# Design review: a minibinder for a Sphingobacterium DUF45 protein

The binder covered a surface of the Sphingobacterium DUF45 domain-containing protein made up of an extended loop, a strand and a short helix, where hydrophobic side chains lay among lysines and glutamates.

Target sequence: MYLEIEGKNYVIHLKTDIDTIYMRKVENDIVHLNVPALFPQENLIHYIQKELPKVIRKKSKKLVFEVYELNIFGRNYPIKLEVDETSYLKNNILYTHPKFLSTKSSIEKLKDSLLLNFLNDSMSMLEEELNIILPEINLKNLKTKYSSICHNKQHITYAKALKEKSKDFITYVVILTVGKFLRYSEDQIYFLLNKHVSDWRHCERIYKYEQQ

Starting binder, 94 residues: MVDFEELSEESRERLGEILEDFFAPYGVSNVRIEENVAIMEYDGERYEVPASGNILRLEIDDKVFFIAIISEDEVVMWAYDEDGDLLEEERKRL

A model of the two together, with the target as the first chain:
């Protein structure tokens, strides 16, 4: 829906999944508004004339800056920018192209990608050590678990929540999950934990507490 | 890669001029670089924006800007809109 009010141009986007009016963008001197589909149209012109200018003034004149760190794996990593469209952790520094930092959504996707890379590396390390082939992995928002083994054993799912945990805790979860997949005894699992996770008893206390 | 505080005085002065030109369309003026801090004016206020290593990041009116010193004689500047789409990318010599 297109409106002209006091010499200014507006495009109205009716949305069924919102309950407040907010500005979507300003493009070519046209203001794009998201409006609840049930919002009374007789009130919309009044809102644009009286309330919207207050919102625009608050939003449009702001300079903000922040410290450049990525919080992942229970740590803050300093960032260095790359001109190549890549991202990687090296020597406790995140090297990344700025496109992956441009929005909150991009940052979350970057964190998920870094977690998946760490999980794949951990799975590959176990494949080499045990001389086996392990299933493919993926990430999901798991509600109550850190991992799940598909009933046909064709893949293993890890929780996205693991990106908030230390690398040691993630490795602990990987070893438990692989041990379950292979039907290892407790002694076989403890052997792998002693080898790969120096403080695995700390990880176990946290894991058991969170699984209550 | 070269941190902001590692720049020569000549390079800092040049970078200030480059950034003033780059940010001028967005309402920023009087840009200068002192050690690892970019000093600038926006909407009648003075800002002191610290760089982190080789990066300067700031938001102006929901646009996100990244400035990277990639060598002693080269800077790259990016501007992104609020949807994460690239608005500008410029490369300049210091």
């Amino acid at each position: 829906m297109y409106l002209e009010i006091e010499g200014k141009n507006y495009v109205i986007h009716l949305k069924t999944d919102i309950d407040t009016i907010y500005m979507r963008k300003v493009e070519n001197d046209i203001v794009h508004l998201n409006v609840p589909a049930l919002f009374p149209q007789e009130n919309l012109i009044h809102y644009i004339q009286k309330e919207l200018p207050k919102v625009i003034r608050k939003k449009s004149k702001k300079l903000v800056f922040e410290v450049y760190e990525l919080n992942i794996f229970g740590r803050n990593y300093p960032i260095k920018l790359e001109v190549d469209e890549t991202s990687y952790l090296k020597n406790n520094i995140l090297y990344t192209h700025p496109k992956f930092l441009s929005t909150k959504s991009s940052i979350e996707k970057l964190k998920d990608s870094l977690l998946l890379n760490f999980l794949n590396d951990s799975m590959s390390m176990l494949e080499e050590e045990l001389n086996i082939i392990l299933p493919e992995i993926n990430l999901k928002n798991l509600k109550t678990k850190y991992s799940s083994i598909c009933h046909n054993k064709q893949h293993i799912t890890y929780a996205k929540a693991l990106k908030e945990k230390s690398k040691d805790f993630i490795t602990y979860v990987v070893i438990l999950t692989v041990g379950k997949f292979l039907r290892y005894s407790e002694d076989q699992i403890y052997f792998l934990l002693n080898k790969h996770v120096s403080d695995w008893r700390h990880c176990e206390r946290i894991y058991k507490y969170e699984q209550q | 890669m070269v941190d902001f505080e590692e720049l020569s005085e000549e390079s800092r002065e040049r970078l200030g001029e480059i950034l003033e030109d780059f940010f001028a369309p967005y309402g920023v003026s009087n840009v200068r670089i002192e050690e690892n801090v970019a000093i600038m004016e926006y909407d009648g206020e003075r800002y002191e924006v610290p760089a982190s290593g080789n990066i300067l990041r700031l938001e102006i009116d929901d646009k996100v800007f990244f400035i990277a010193i990639i060598s002693e004689d080269e800077v790259v500047m990016w501007a992104y809109d609020e949807d994460g789409d690239l608005l500008e990318e410029e490369r300049k010599r210091l």

Binder strand 4 ran along the target's K61–Y68 loop and reached its I79–L81 strand, while binder strands 5 and 6 met the P98–S102 helix. Every structure and binding effect described here was computed, and none was measured. Each variant was compared with the parent sequence, meaning the best design up to that point.

## 1. Y80→W

Predicted affinity was far lower with Y80→W, in strand 6. The tyrosine had rested against target P98, K99 and S102 and hydrogen-bonded to the K99 backbone. With tryptophan, the binder could not be placed reliably. The larger ring, which lacks the hydroxyl, probably fitted this helix poorly.

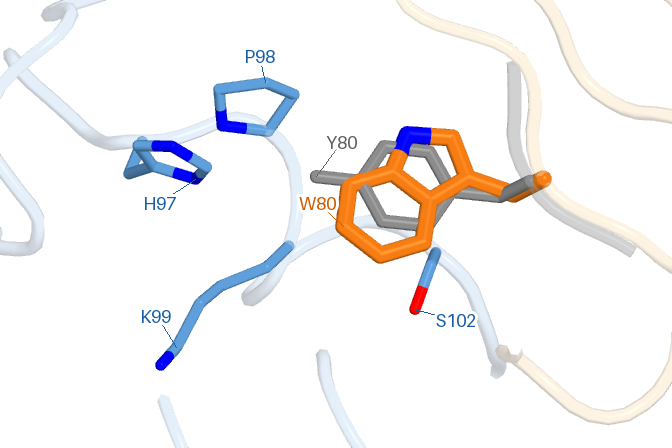
Y80→W near target H97, P98, K99 and S102, with the old side chain gray, the new one orange and target residues blue. In every panel, a dashed line is a polar contact in that particular model; the description keeps to bonds found in a majority of the models.

## 2. D43→W

The loop replacement D43→W left predicted affinity about the same. Aspartate had touched only target K61, whereas tryptophan reached target Y22, M23, L52, V55, I56 and K59. Losses elsewhere, including a hydrogen bond from binder D61 to the target K62 backbone, may have offset the added packing.

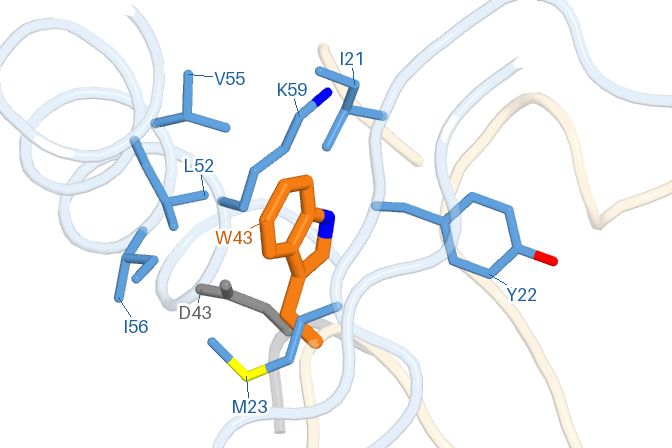
D43→W near target Y22, M23, L52, V55, I56 and K59, with the old binder overlaid on the new pose.

## 3. Y42→R

Y42→R, in strand 2, was level with the parent sequence by the score. Arginine gave up the tyrosine's packing against target K61, K62 and L63, and binder D61 lost its hydrogen bonds to target K62. This edge of the interface apparently contributed little.

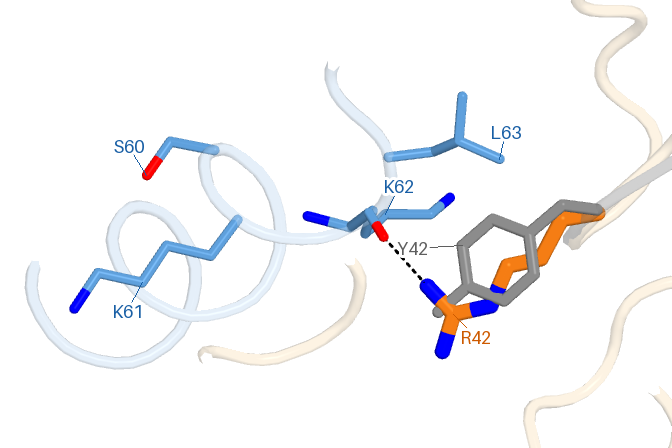
Y42→R beside target S60, K61, K62 and L63.

## 4. R57→A

R57→A, in strand 4, gave higher predicted affinity and was carried forward. Arginine had formed a salt bridge with target E66 and leaned on target Y68. Alanine gave up the bridge but kept the packing, and both it and binder P50 gained backbone hydrogen bonds to Y68. A small side chain plausibly let that ring settle against the binder's main chain.

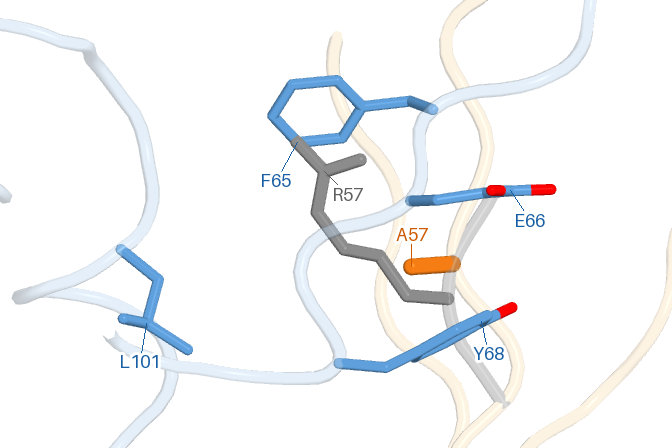
R57→A among target F65, E66, Y68 and L101.

## 5. A57→E

With A57→E, the design was inferior by the score. Glutamate still touched target Y68, but this position lost its backbone hydrogen bond and now placed a negative charge near target E66. Repulsion may have contributed, although alanine's advantage over both charged residues suggested that size mattered too.

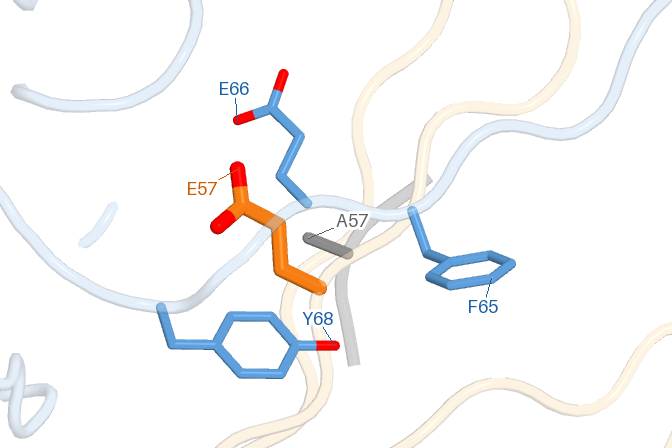
A57→E beside target F65, E66 and Y68.

## 6. I55→M

Predicted affinity was higher after I55→M, in strand 4, and this variant became the parent sequence. Methionine kept the contacts with target Y68, I79 and L81 but left target K80, which gained a salt bridge with binder D3 and packing from binder N54. The flexible, unbranched chain may have fitted the hydrophobic patch more easily.

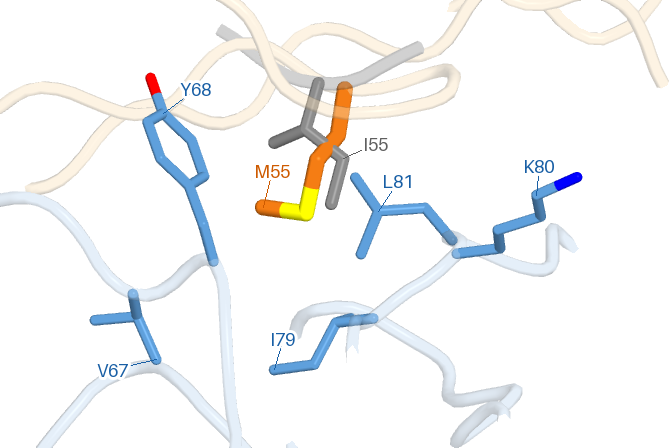
I55→M against target Y68, I79, K80 and L81.

## 7. I33→V, M55→L, A57→R and I70→M

Together, I33→V, M55→L, A57→R and I70→M lowered predicted affinity. Binder position 33 stayed off the interface, and position 70 still met target V83. Leucine lost methionine's contact with target Y68, and the backbone hydrogen bonds to that tyrosine from binder positions 50 and 57 disappeared. Disruption around Y68 was a likely cause, though no replacement was isolated.

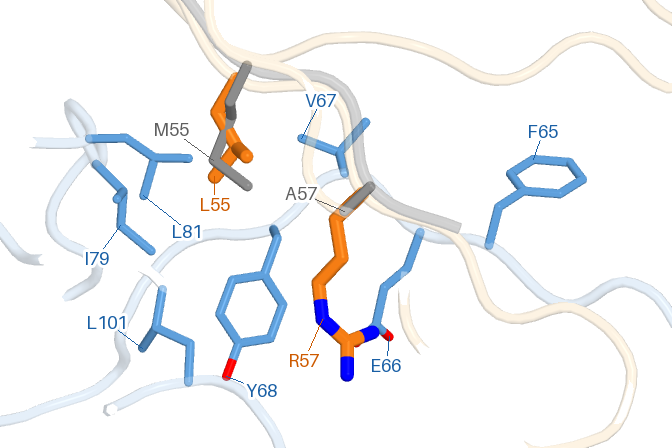
M55→L and A57→R near target E66, Y68, I79 and L81.

## 8. E59→N

E59→N, in strand 4, made no appreciable difference to predicted affinity. The position exchanged packing against target F65 for a main-chain hydrogen bond with target V64, and binder D61 paired with the backbone of target K62. These added bonds brought no evident net gain, and the replacement was not kept.

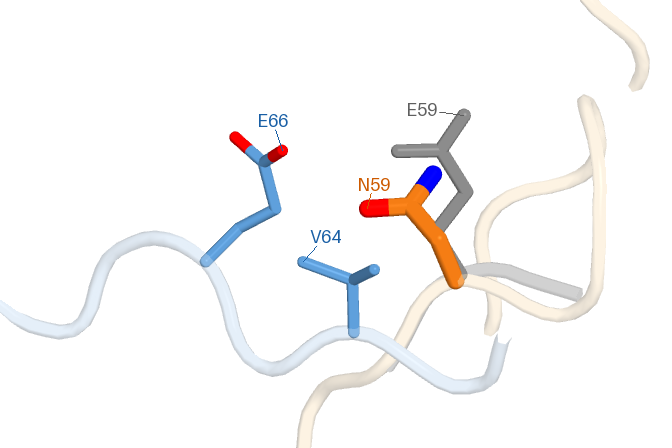
E59→N near target V64 and E66, with the old binder superimposed on the new pose.

## 9. L58→M

By the score, L58→M was comparable to the parent sequence. Leucine in strand 4 had only grazed target L63 and F65. Methionine made fuller contact with L63, apparently too small a change to matter alone.

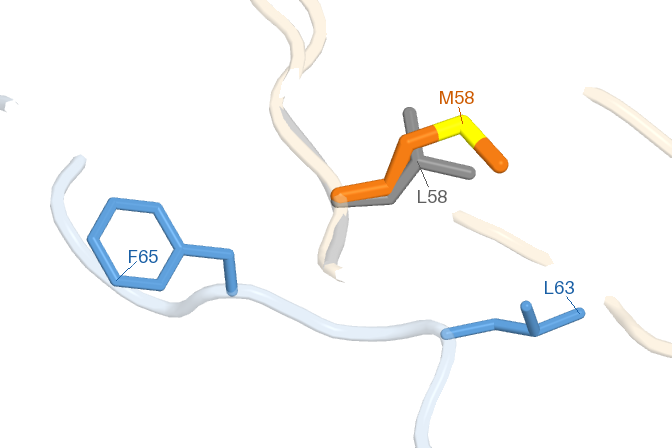
L58→M beside target L63 and F65, with the old binder overlaid on the new pose.

## 10. E45→D

Predicted affinity was essentially unchanged by E45→D. Neither residue at this strand 3 position held a steady contact with the target, and the shorter side chain preserved the charge.

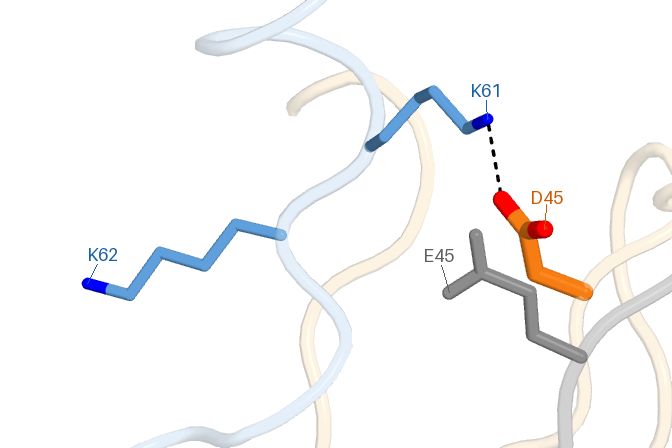
E45→D shown with target K61 and K62.

## 11. M1→S, L58→M, E59→N and D85→N

The variant combining M1→S, L58→M, E59→N and D85→N was superior by the score, and all four replacements were carried forward. Binder M58 lay against target L63 and F65, while binder N59 and D61 paired with the backbones of target V64 and K62. Serine shed most of the first residue's contacts with target K80, E82 and Y95, and binder position 85 remained out of contact.

The gain came despite the loss of the backbone hydrogen bonds from binder P50 and A57 to target Y68. Because L58→M and E59→N had each been neutral alone, they may have cooperated, but the other two replacements could also have contributed.

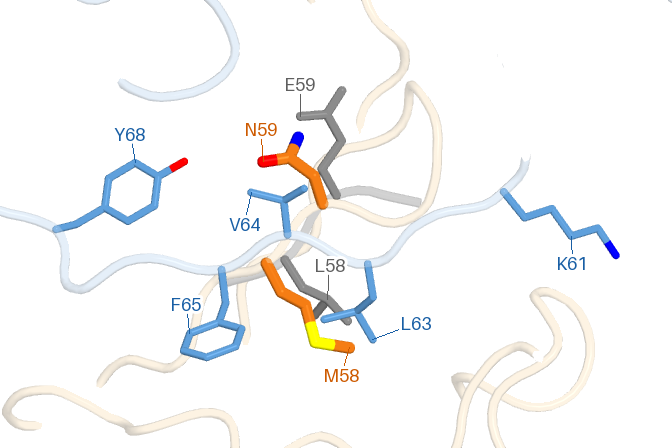
E59→N and L58→M along target K61, L63, V64, F65 and Y68.

## 12. D43→S, E48→R, V49→D and I60→V

D43→S, E48→R, V49→D and I60→V left predicted affinity roughly where it was. In a shifted pose, binder position 49 traded packing against target F65 for a salt bridge with target K61 and contact with L63. The other three replaced residues touched the target lightly at most. Binder M40, Y42 and Y47 came off target L63 while hydrogen bonds to target Y68 returned, so gains and losses may have balanced.

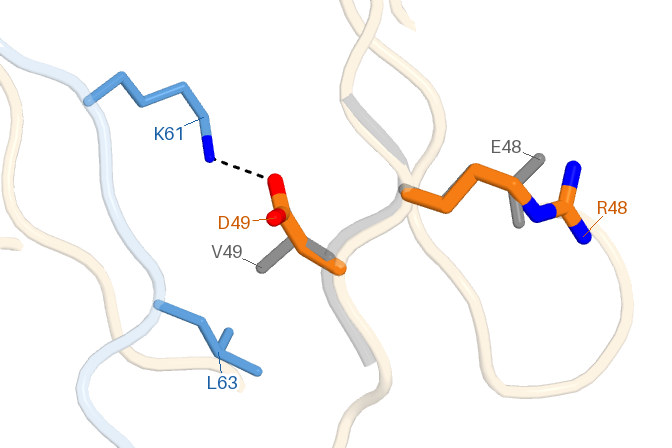
V49→D and E48→R with target K61 and L63, the old binder laid over the new pose.

## 13. D43→K, P50→E, M58→H and R91→K

Lower predicted affinity followed D43→K, P50→E, M58→H and R91→K. Glutamate made a backbone hydrogen bond to target Y68 but lost proline's packing against target F65 and V67. Histidine only brushed target L63, and neither new lysine held a contact. The pose shifted, perhaps because polar side chains suited the loop's hydrophobic residues poorly, but the four effects could not be separated.

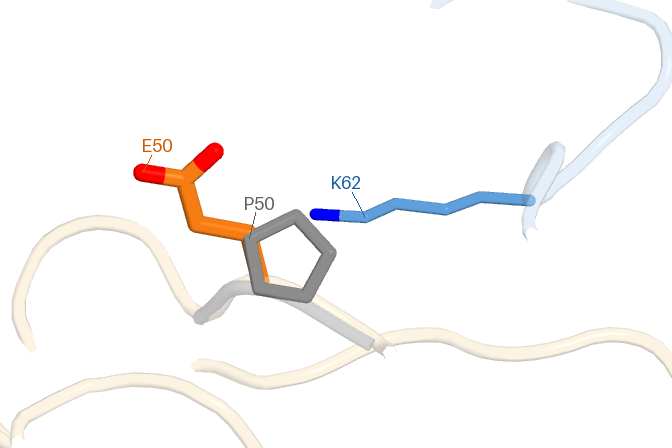
P50→E with target K62, the old binder superimposed on the new pose.

## 14. N54→M, M55→F, N59→S and D83→H

The set N54→M, M55→F, N59→S and D83→H proved inferior by the score. Binder position 54 lost its contact with target K80 and its hydrogen bond to the target L81 backbone, and binder D3 lost its salt bridge to K80. Phenylalanine kept methionine's partners, serine added a hydrogen bond to target E66, and position 83 still skimmed target T103. The losses along the target strand offered one possible explanation.

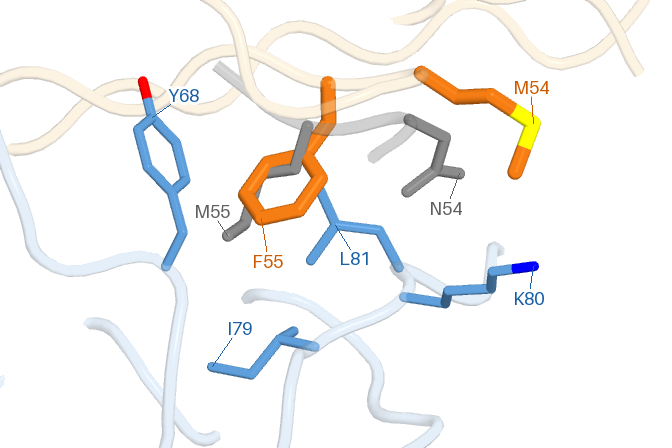
M55→F and N54→M near target Y68, I79, K80 and L81.

## 15. V64→P

V64→P, in binder strand 5, made predicted affinity much lower. Valine had touched target S102, and with proline no dependable bound arrangement emerged. Proline lacks a backbone amide hydrogen and restricts the main chain, so it may have distorted the binder's sheet.

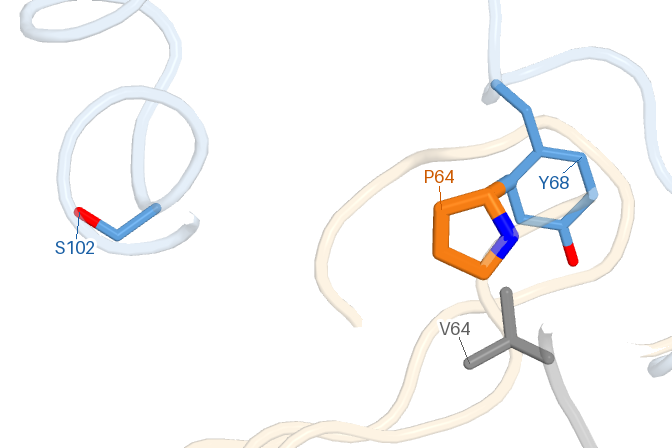
Binder V64→P near target Y68 and S102.

## 16. E48→V, N59→M, D61→E and F66→E

With E48→V, N59→M, D61→E and F66→E, the design was far inferior by the score. Its placement was too uncertain to assign new contacts. Binder E48 had been peripheral, N59 and D61 had bonded to the target loop's backbone, and F66 had nestled among target Y68, L81, P98, L101 and S102. A charge in that largely hydrophobic site was a plausible cause, though it was never tested alone.

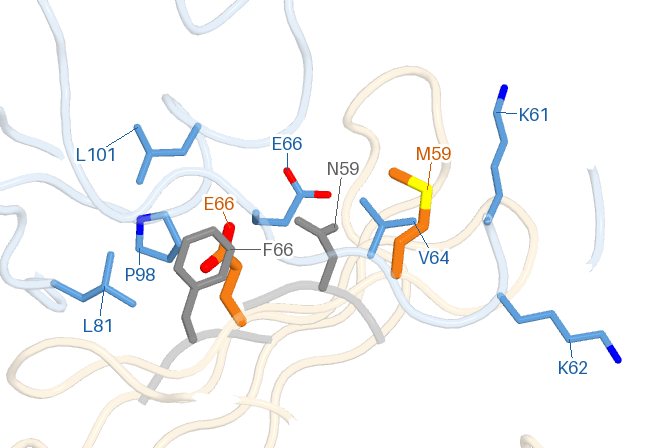
F66→E and N59→M with target V64, E66, L81, P98 and L101.

## The resulting design

Variant 11 was the best overall, with far higher predicted affinity than the start and a confidently modelled interface. It carried M1→S, I55→M, R57→A, L58→M, E59→N and D85→N.

Final sequence: SVDFEELSEESRERLGEILEDFFAPYGVSNVRIEENVAIMEYDGERYEVPASGNMLAMNIDDKVFFIAIISEDEVVMWAYDEDGNLLEEERKRL

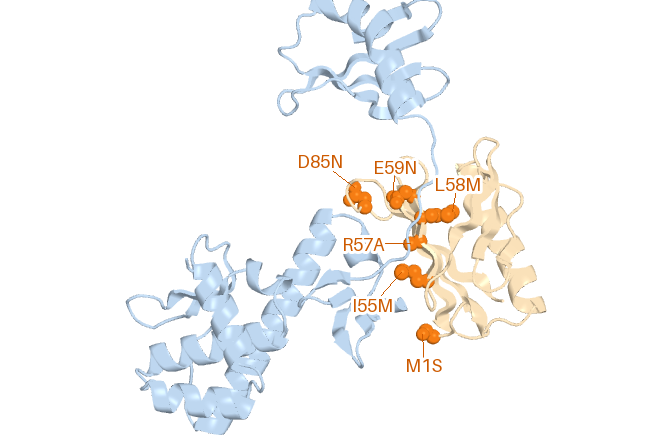
The final complex, with the target pale blue, the binder pale orange and side chains that differ from the start as orange spheres.

## What the target wanted

The predictions favored a hydrophobic binder face over target Y68, L81, V83 and P98, with flexible methionine at position 55, small alanine at 57 and aromatic residues at 66, 78 and 80. Tyrosine was strongly preferred to tryptophan at 80, whereas W78 was supported by its contacts alone.

Along the target loop, the favored design set binder P50 and M58 against hydrophobic side chains and paired N59 and D61 with the backbone. Binder D3 and N54 supplied polar partners around target K80. Binder positions 42, 43 and 45 tolerated the single replacements tried.

The predictions disfavored long charged side chains at binder position 57 and proline at 64. On the weaker evidence of combined replacements, they also argued against polar or charged residues at 50, 58 and 66, and against giving up asparagine at 54.